# Substitutions in a nanobody directed at ribonuclease P subunit p14

A surface made of polar loops poses a chemical problem: its charged groups and exposed backbone are already well solvated, and a binder must compensate for the water it displaces. The site here is such a surface, rich in carboxylates, on ribonuclease P protein subunit p14 isoform X2 from Scomber. All structures, and all verdicts on whether binding rises, falls or holds, are computed rather than measured.

Target sequence: MKSDNKKDEPAVFKRVVSKNASPYNYMKVSLVLEDESTRLTAIELKQFIITGLKSLYGEVGAALSFDLLKYDEDTLTAFLRVSSRGLVKLWSSLTLLGFYQNQACAFRVLQVSPFLLALTGNSRDLQLD

Starting nanobody (VHH): EVQLQASGGGFVQPGGSLRLSCAASGYPFGTFNMGWFRQAPGKEREFVSAINAGGSGGTYYADSVKGRFTISRDNSKNTVYLQMNSLRAEDTATYYCAPVVRRRGRFRPRSDDYWGQGTQVTVSS

Predicted structure:
């Protein structure tokens, strides 16, 4: 965009500030389970994450809104969207979840960014509505 | 105390059918993946079939029984089943049930302590 006016002008930091006002952060995570055969549906995965939020932050945490944008049941890899204010709560809850049903597990937070495209590295791999 | 009680074995002619049952107690059955193993005299215990606990879970079969055996479960009765059709002499063994885990591509019991008594299946003309 600004190529016709991208010269070294002091007004540039006004535009930079507006870009930093993203209301959302995006997380690419994978769930690693002790049992390699265990699969979760998208609904089960979201409910599991909600239990972590509830465990750590109570009913207020369980009300934290986050979206499951994309989920691969075979690799248990998910793309989550959360408000920037909720990022720390979501991230800490994922880190503390250590058991799913009767088995040990861990979430691996693979990438976190205020920009969705930064998570894919390849726009072909992520299809959003 | 964990208890696993396999039943339904017996004598059957080749080509016949049997249905094994495994009643479990002493643990939250509905959250555990369950499996069947068998051991013929003088041989190592081998995997037969497994079924995941969750609604999105799958079923798994050893190549030697695929297409002939069907595993199922009823969480309200804490029971896992093995329907065995088209039985062959090579299926003769003691059959055991256990909670299982899959690691490195193989199903194994979650604990070596949970084999129970098993149920004998004998396929003979």
């Amino acid at each position: 965009m600004k190529s016709d006016n991208k010269k070294d002008e002091p007004a540039v930091f006004k535009r930079v500030v507006s870009k930093n006002a993203s209301p959302y952060n995006y997380m690419k995570v994978s769930l690693v389970l002790e049992d390699e055969s265990t699969r979760l549906t998208a609904i089960e995965l979201k409910q599991f994450i909600i239990t972590g939020l509830k465990s750590l932050y109570g009913e207020v945490g369980a009300a934290l809104s986050f979206d499951l944008l994309k989920y691969d049941e075979d690799t248990l890899t998910a793309f989550l969207r959360v408000s920037s204010r909720g990022l720390v709560k979501l991230w800490s809850s994922l880190t503390l979840l250590g058991f799913y049903q009767n088995q040990a597990c861990a979430f691996r937070v693979l990438q976190v960014s205020p920009f969705l495209l930064a998570l894919t590295g390849n726009s072909r791999d992520l299809q959003l509505d | 105390e964990v208890q696993l009680q396999a039943s339904g074995g017996g004598f059957v002619q080749p080509g016949g059918s049997l249905r094994l049952s495994c009643a479990a107690s002493g643990y939250p059955f509905g959250t555990f993946n369950m499996g069947w193993f068998r051991q013929a005299p003088g041989k190592e215990r081998e995997f037969v079939s497994a079924i995941n606990a969750g609604g999105s879970g799958g079923t798994y079969y050893a190549d030697s029984v695929k297409g002939r055996f069907t595993i199922s479960r009823d969480n309200s009765k804490n029971t896992v089943y093995l329907q065995m059709n088209s039985l062959r002499a090579e299926d003769t063994a003691t059959y055991y049930c256990a909670p299982v885990v899959r690691r490195r591509g193989r199903f194994r019991p979650r604990s070596d302590d949970y084999w129970g008594q098993g149920t004998q299946v004998t396929v003979s003309s």

Numbering is sequential along each chain and follows no antibody scheme. Each mutant is built on the best design so far and compared with it.

## G58->R

Binder G58 lies in CDR2 of the starting design, which has no reliable pose from which to read contacts. By the model's reckoning, the G58->R mutant is a far stronger binder. R58 forms a salt bridge with target D74, which probably helps anchor the loop despite the like charge of target R39 nearby. The substitution is carried forward.

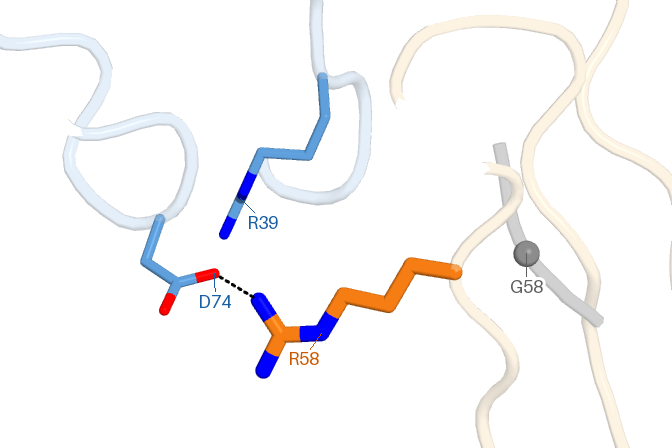
G58->R with target R39 and D74, showing the old side chain in gray, the new one in orange and target residues in blue. Dashes in these pictures mark polar contacts in a single prediction; a bond that most other predictions lack is treated as absent in the text.

## V101->I/R106->V

In CDR3, V101 rests against target D35, while R106 has no lasting contact. Predicted affinity increases with this pair. I101 reaches target E34 as well as D35, V106 makes no steady contact, and binder R110 shifts its hydrogen bond from the backbone of target N102 to the side chain. Fuller packing may contribute, but neither substitution can be credited alone. Both are kept.

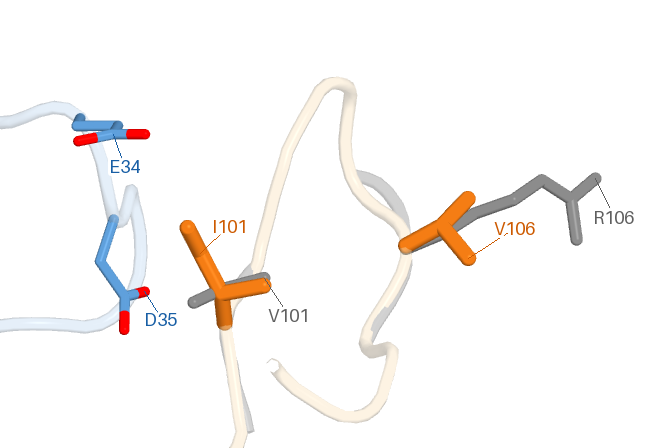
V101->I/R106->V with target E34 and D35.

## T31->I

T31 in CDR1 packs against target Q101 and hydrogen-bonds through its backbone to target N102. The substitution is expected to leave the nanobody binding about as tightly. I31 retains both contacts, suggesting that the hydroxyl is dispensable, and the bond from binder R110 to N102 disappears at no evident cost. T31 stays.

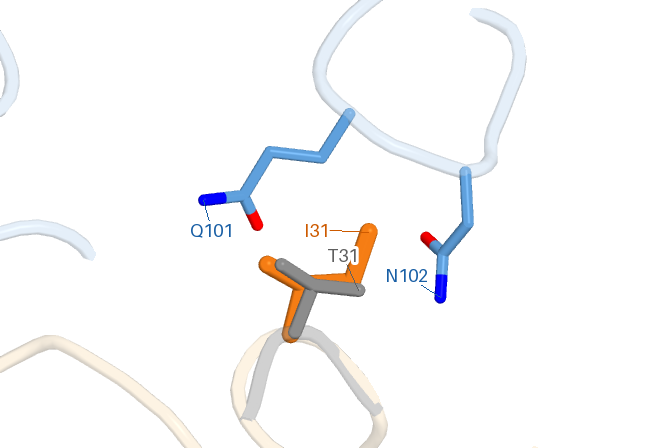
T31->I with target Q101 and N102.

## N52->Q

N52 in CDR2 hydrogen-bonds to the backbone of target S37. The model rates the N52->Q mutant a much weaker binder. Q52 lies against target R39 instead, and binder R110 loses its bond to target N102. The extra methylene probably carries the amide past its backbone partner. N52 is retained.

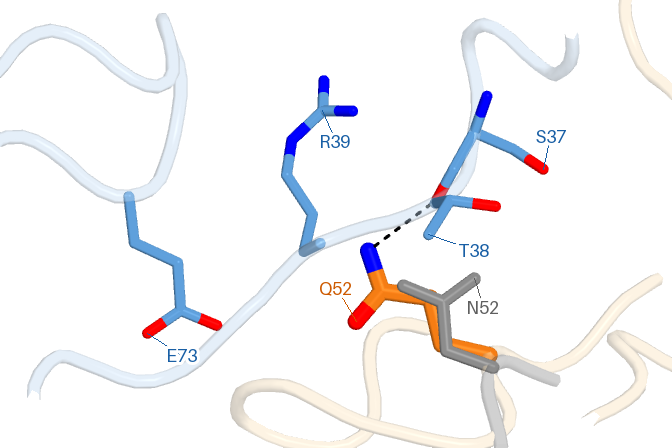
N52->Q with target S37, T38, R39 and E73.

## G54->P/R103->H

G54 in CDR2 grazes target R39 and E44, and R103 in CDR3 packs and forms a salt bridge with target E34. Computed affinity falls sharply. H103 gives up E34 and only brushes target E36, while P54 grazes E44 alone. Binder G55 and S56 lose backbone hydrogen bonds to target R39, E44 and E73, although S56 and R58 gain packing on R39 and R58 pairs with E73. The lost salt bridge and a rearranged CDR2 may both matter. Neither substitution is kept.

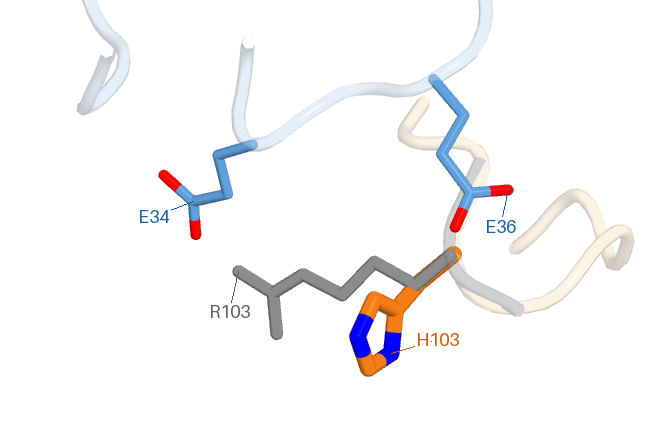
R103->H with target E34 and E36.

## R102->I

R102 in CDR3 hydrogen-bonds through its backbone to target D35 and E36 and packs against E36 and S37. Isoleucine is predicted to leave the nanobody binding far less tightly. No reliable pose emerges, so the cause is uncertain, but a branched, uncharged side chain may suit this acidic loop poorly. R102 stays.

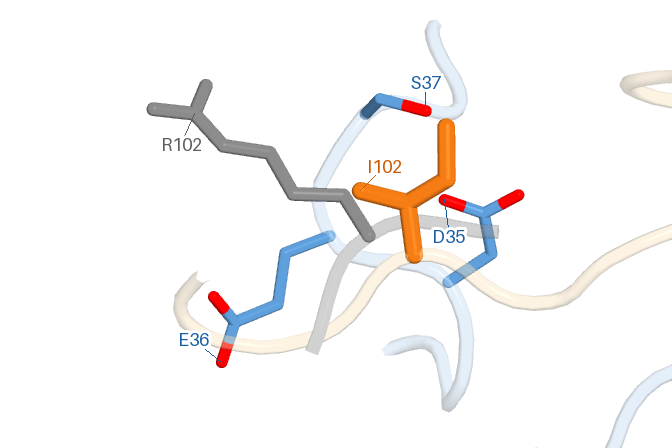
R102->I with target D35, E36 and S37.

## N33->Q

N33 in CDR1 hydrogen-bonds to target D35 and T38. In the model, the N33->Q mutant is a far weaker binder. Q33 keeps both bonds, and the only loss, binder R110 to target N102, was harmless in T31->I. The contacts therefore do not explain the drop, though the longer side chain may fit awkwardly. N33 is retained.

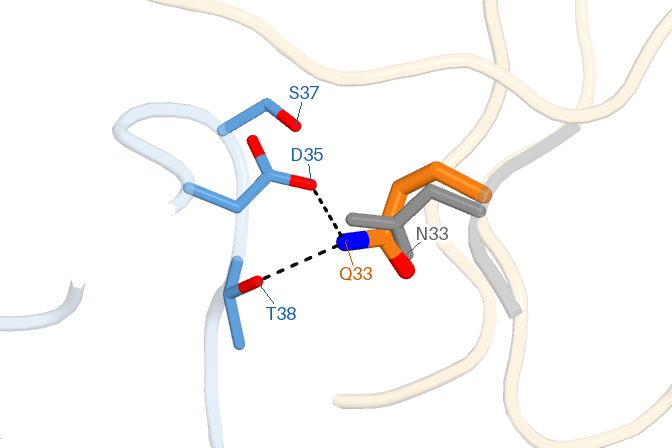
N33->Q with target D35, S37 and T38.

## R104->N

R104 in CDR3 engages target E36 through a backbone hydrogen bond. Predicted affinity is essentially maintained. N104 makes the same bond, so the side chain's charge appears to add little. The best design so far is unchanged.

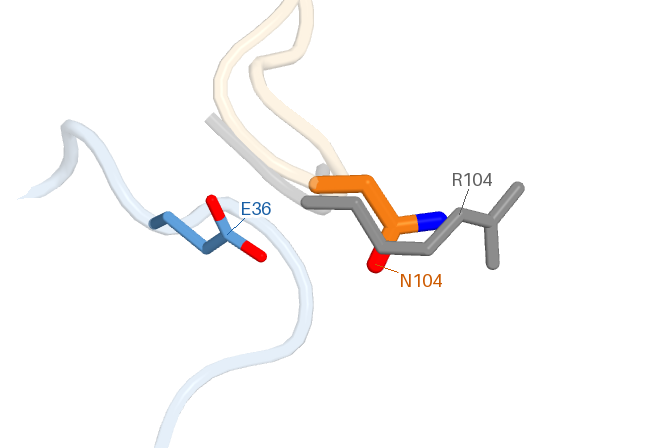
R104->N with target E36.

## N33->I/I101->V

Binder N33 bonds to target D35 and T38, and I101 packs against target E34 and D35. Together, the substitutions are expected to loosen binding greatly. The mutant has no dependable pose. Valine at 101 was compatible with a pose earlier, so suspicion falls on I33, whose side chain cannot hydrogen-bond, although its effect is not isolated. Both are discarded.

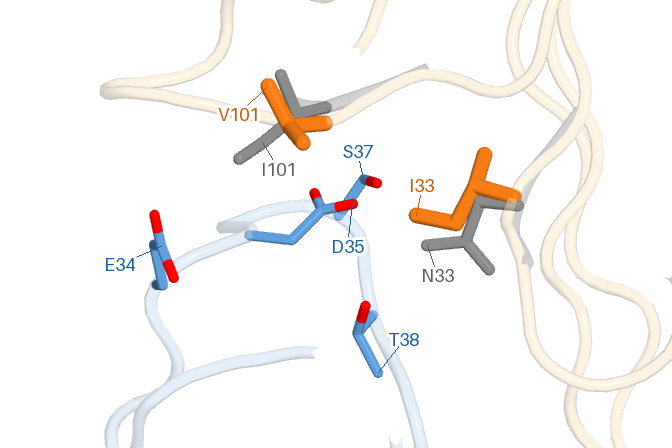
N33->I/I101->V, laid onto the earlier design's pose, with target E34, D35, S37 and T38.

## F32->P/R58->K

F32 in CDR1 lies against target N102, and binder R58 pairs with target D74. By the model's reckoning, this mutant is a much weaker binder. P32 has no stable contact, and binder T31 and R110 lose their hold on target Q101 and N102. K58 remains near target R39 without the salt bridge. Proline may distort CDR1 and lysine may fall short of D74, but their shares cannot be separated. Neither is kept.

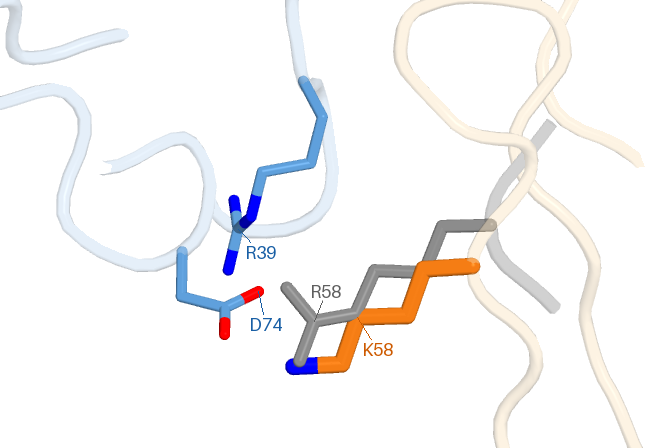
R58->K with target R39 and D74.

## I101->H

Binder I101 packs against target E34 and D35. With histidine, modelled affinity decreases. H101 touches only D35, and the hydrogen bond from binder R110 returns to the backbone of target N102. This resembles the arrangement seen with valine and suggests that isoleucine's shape spans the two acidic residues better. I101 stays.

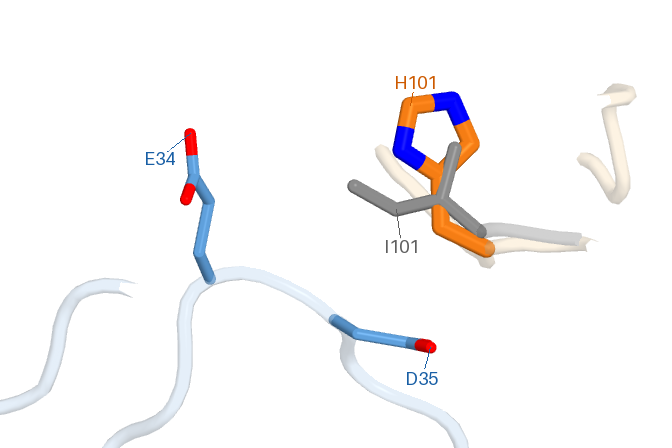
I101->H with target E34 and D35.

## G54->P

Binder G54, in marginal contact with target R39 and E44, now changes alone. Proline is predicted to leave the nanobody binding less tightly. Binder G55 loses its backbone bond to R39, and S56 exchanges its bonds to target E73 for one to the R39 backbone, while S56 and R58 gain packing on R39. Proline probably restricts a turn that needs glycine's flexibility. The drop is smaller than for G54->P/R103->H, implying that R103->H carries its own cost. G54 is retained.

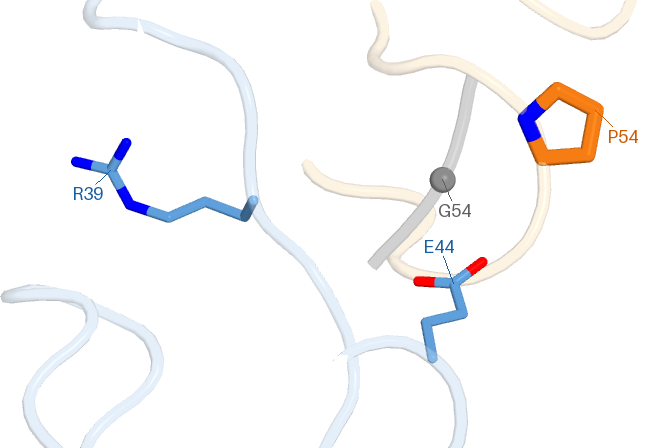
G54->P with target R39 and E44.

## R58->D/F107->L

Binder R58 forms a salt bridge with target D74, and F107 in CDR3 rests on target S37. The model makes this mutant a far weaker binder. It has no credible pose. Aspartate would plausibly repel D74 and leucine offers less packing surface, but neither effect is isolated. Both are discarded.

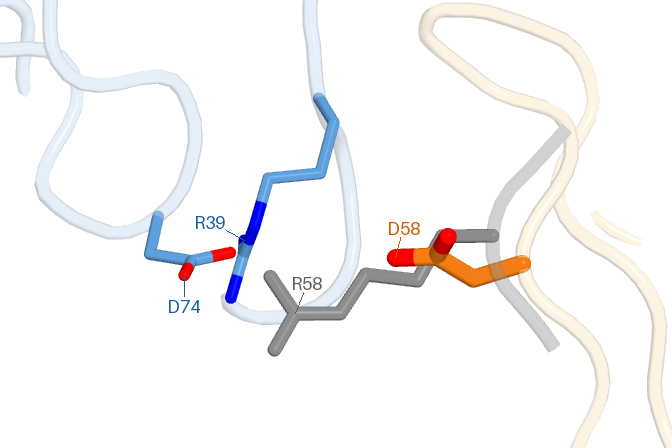
R58->D with target R39 and D74.

## V100->T

V100 in CDR3 makes only glancing contact with target D35. Predicted affinity increases. T100 touches D35 just as lightly, and the contact changes occur in CDR2. Binder N52 gains packing on target T38 and a bond to the R39 backbone, and R58 packs against R39. Meanwhile, binder G55 loses its bond to R39 and S56 its bonds to target E73. Those bonds also vanish in G54->P, so their loss alone does not decide an outcome. The effect of threonine seems indirect, and it is carried forward.

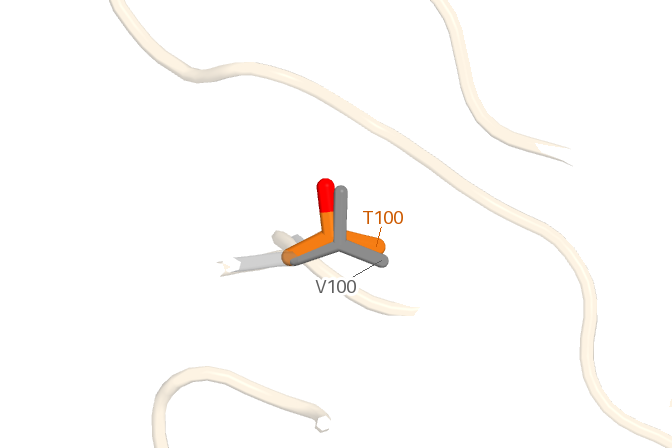
V100->T, with no target residue close enough to be drawn.

## R104->K

Binder R104 still contacts target E36 through its backbone. Lysine is expected to leave binding about as tight. K104 preserves the bond, as asparagine did, consistent with a main-chain role. R104 stays.

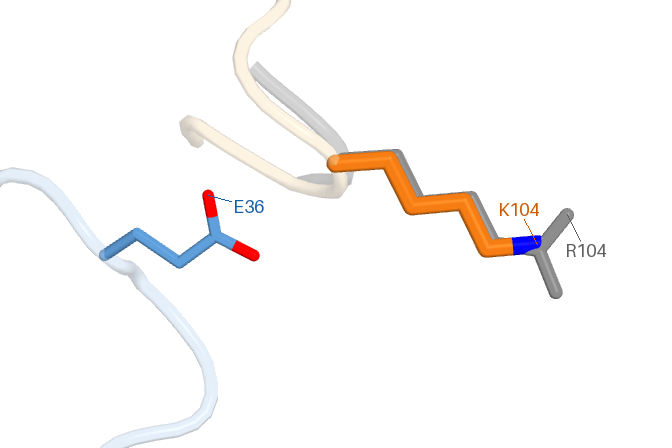
R104->K with target E36.

## R102->T

Binder R102 makes backbone bonds to target D35 and E36 and packs against E36 and S37. By the model's reckoning, the R102->T mutant is a weaker binder. T102 keeps these contacts and adds a hydrogen bond to S37, so the contacts do not account for the decline. Like isoleucine, threonine is branched and removes a positive charge beside acidic residues; its hydroxyl may soften the penalty. R102 is retained.

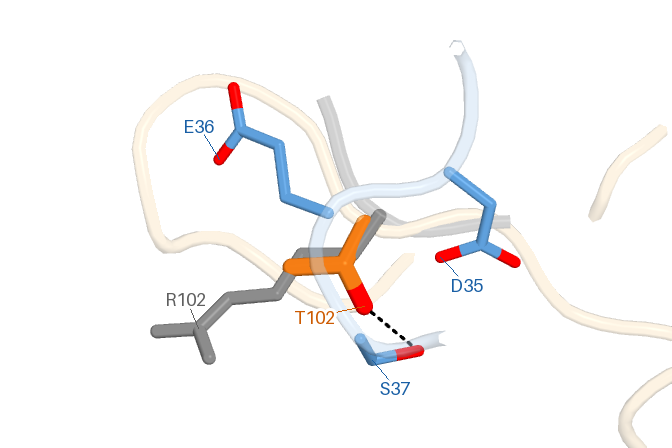
R102->T with target D35, E36 and S37.

## N52->D

Binder N52 now bonds to the backbone of target S37 and R39 and packs against T38. Computed affinity drops steeply. D52 keeps only the bond to R39. Aspartate matches asparagine in size but lacks its hydrogen-bond donor and brings negative charge to an acidic site. With N52->Q, this suggests that both length and amide chemistry matter. N52 stays.

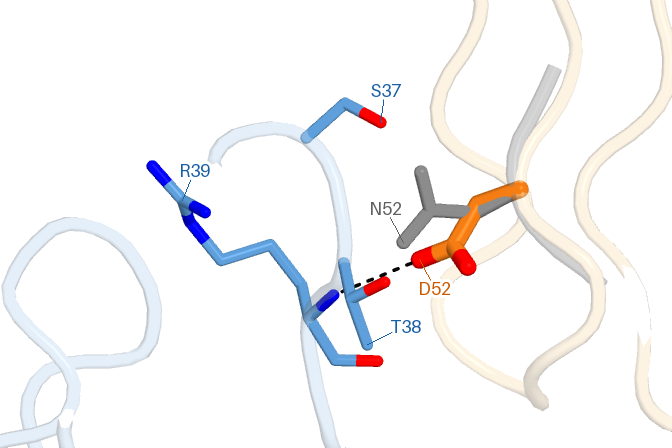
N52->D with target S37, T38 and R39.

## The resulting design

The best design overall carries G58->R/V100->T/V101->I/R106->V. It has a confidently modelled interface and is predicted to bind far more strongly than the starting nanobody.

Final sequence: EVQLQASGGGFVQPGGSLRLSCAASGYPFGTFNMGWFRQAPGKEREFVSAINAGGSGRTYYADSVKGRFTISRDNSKNTVYLQMNSLRAEDTATYYCAPTIRRRGVFRPRSDDYWGQGTQVTVSS

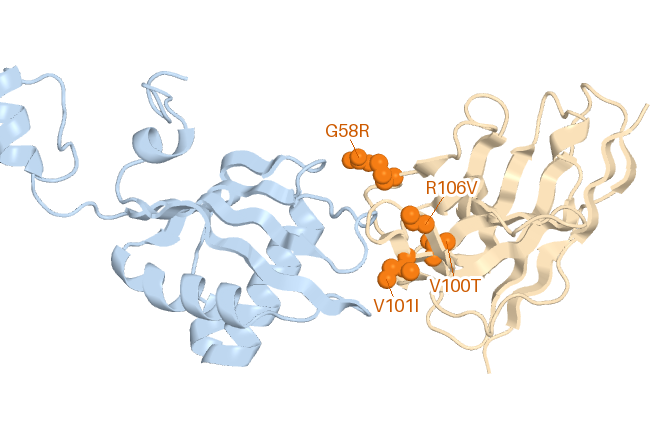
The final complex, with the target in pale blue, the binder in pale orange and side chains that differ from the start as orange spheres.

## What the target wants from a binder

The predictions favor a binder that follows the target loop from E34 to R39 with short amides and backbone hydrogen bonds, while arginines meet the surrounding carboxylates. In the nanobody, this means asparagine at 33 and 52, arginine at 58 for target E73 and D74, and arginine at 102 and probably 103 beside target E34 to E36. Isoleucine suits 101, threonine 100 and glycine 54. Binder F32 packs against target N102, and F107 and framework Y60 against target S37, though none is tested alone. Positions 31 and 104 tolerate the replacements tried.

The predictions argue against lengthening either asparagine, placing a carboxylate at 52 or proline at 54, using histidine at 101, and replacing R102 with a branched, uncharged residue. With less certainty, they also disfavor isoleucine at 33, proline at 32, and lysine or aspartate at 58.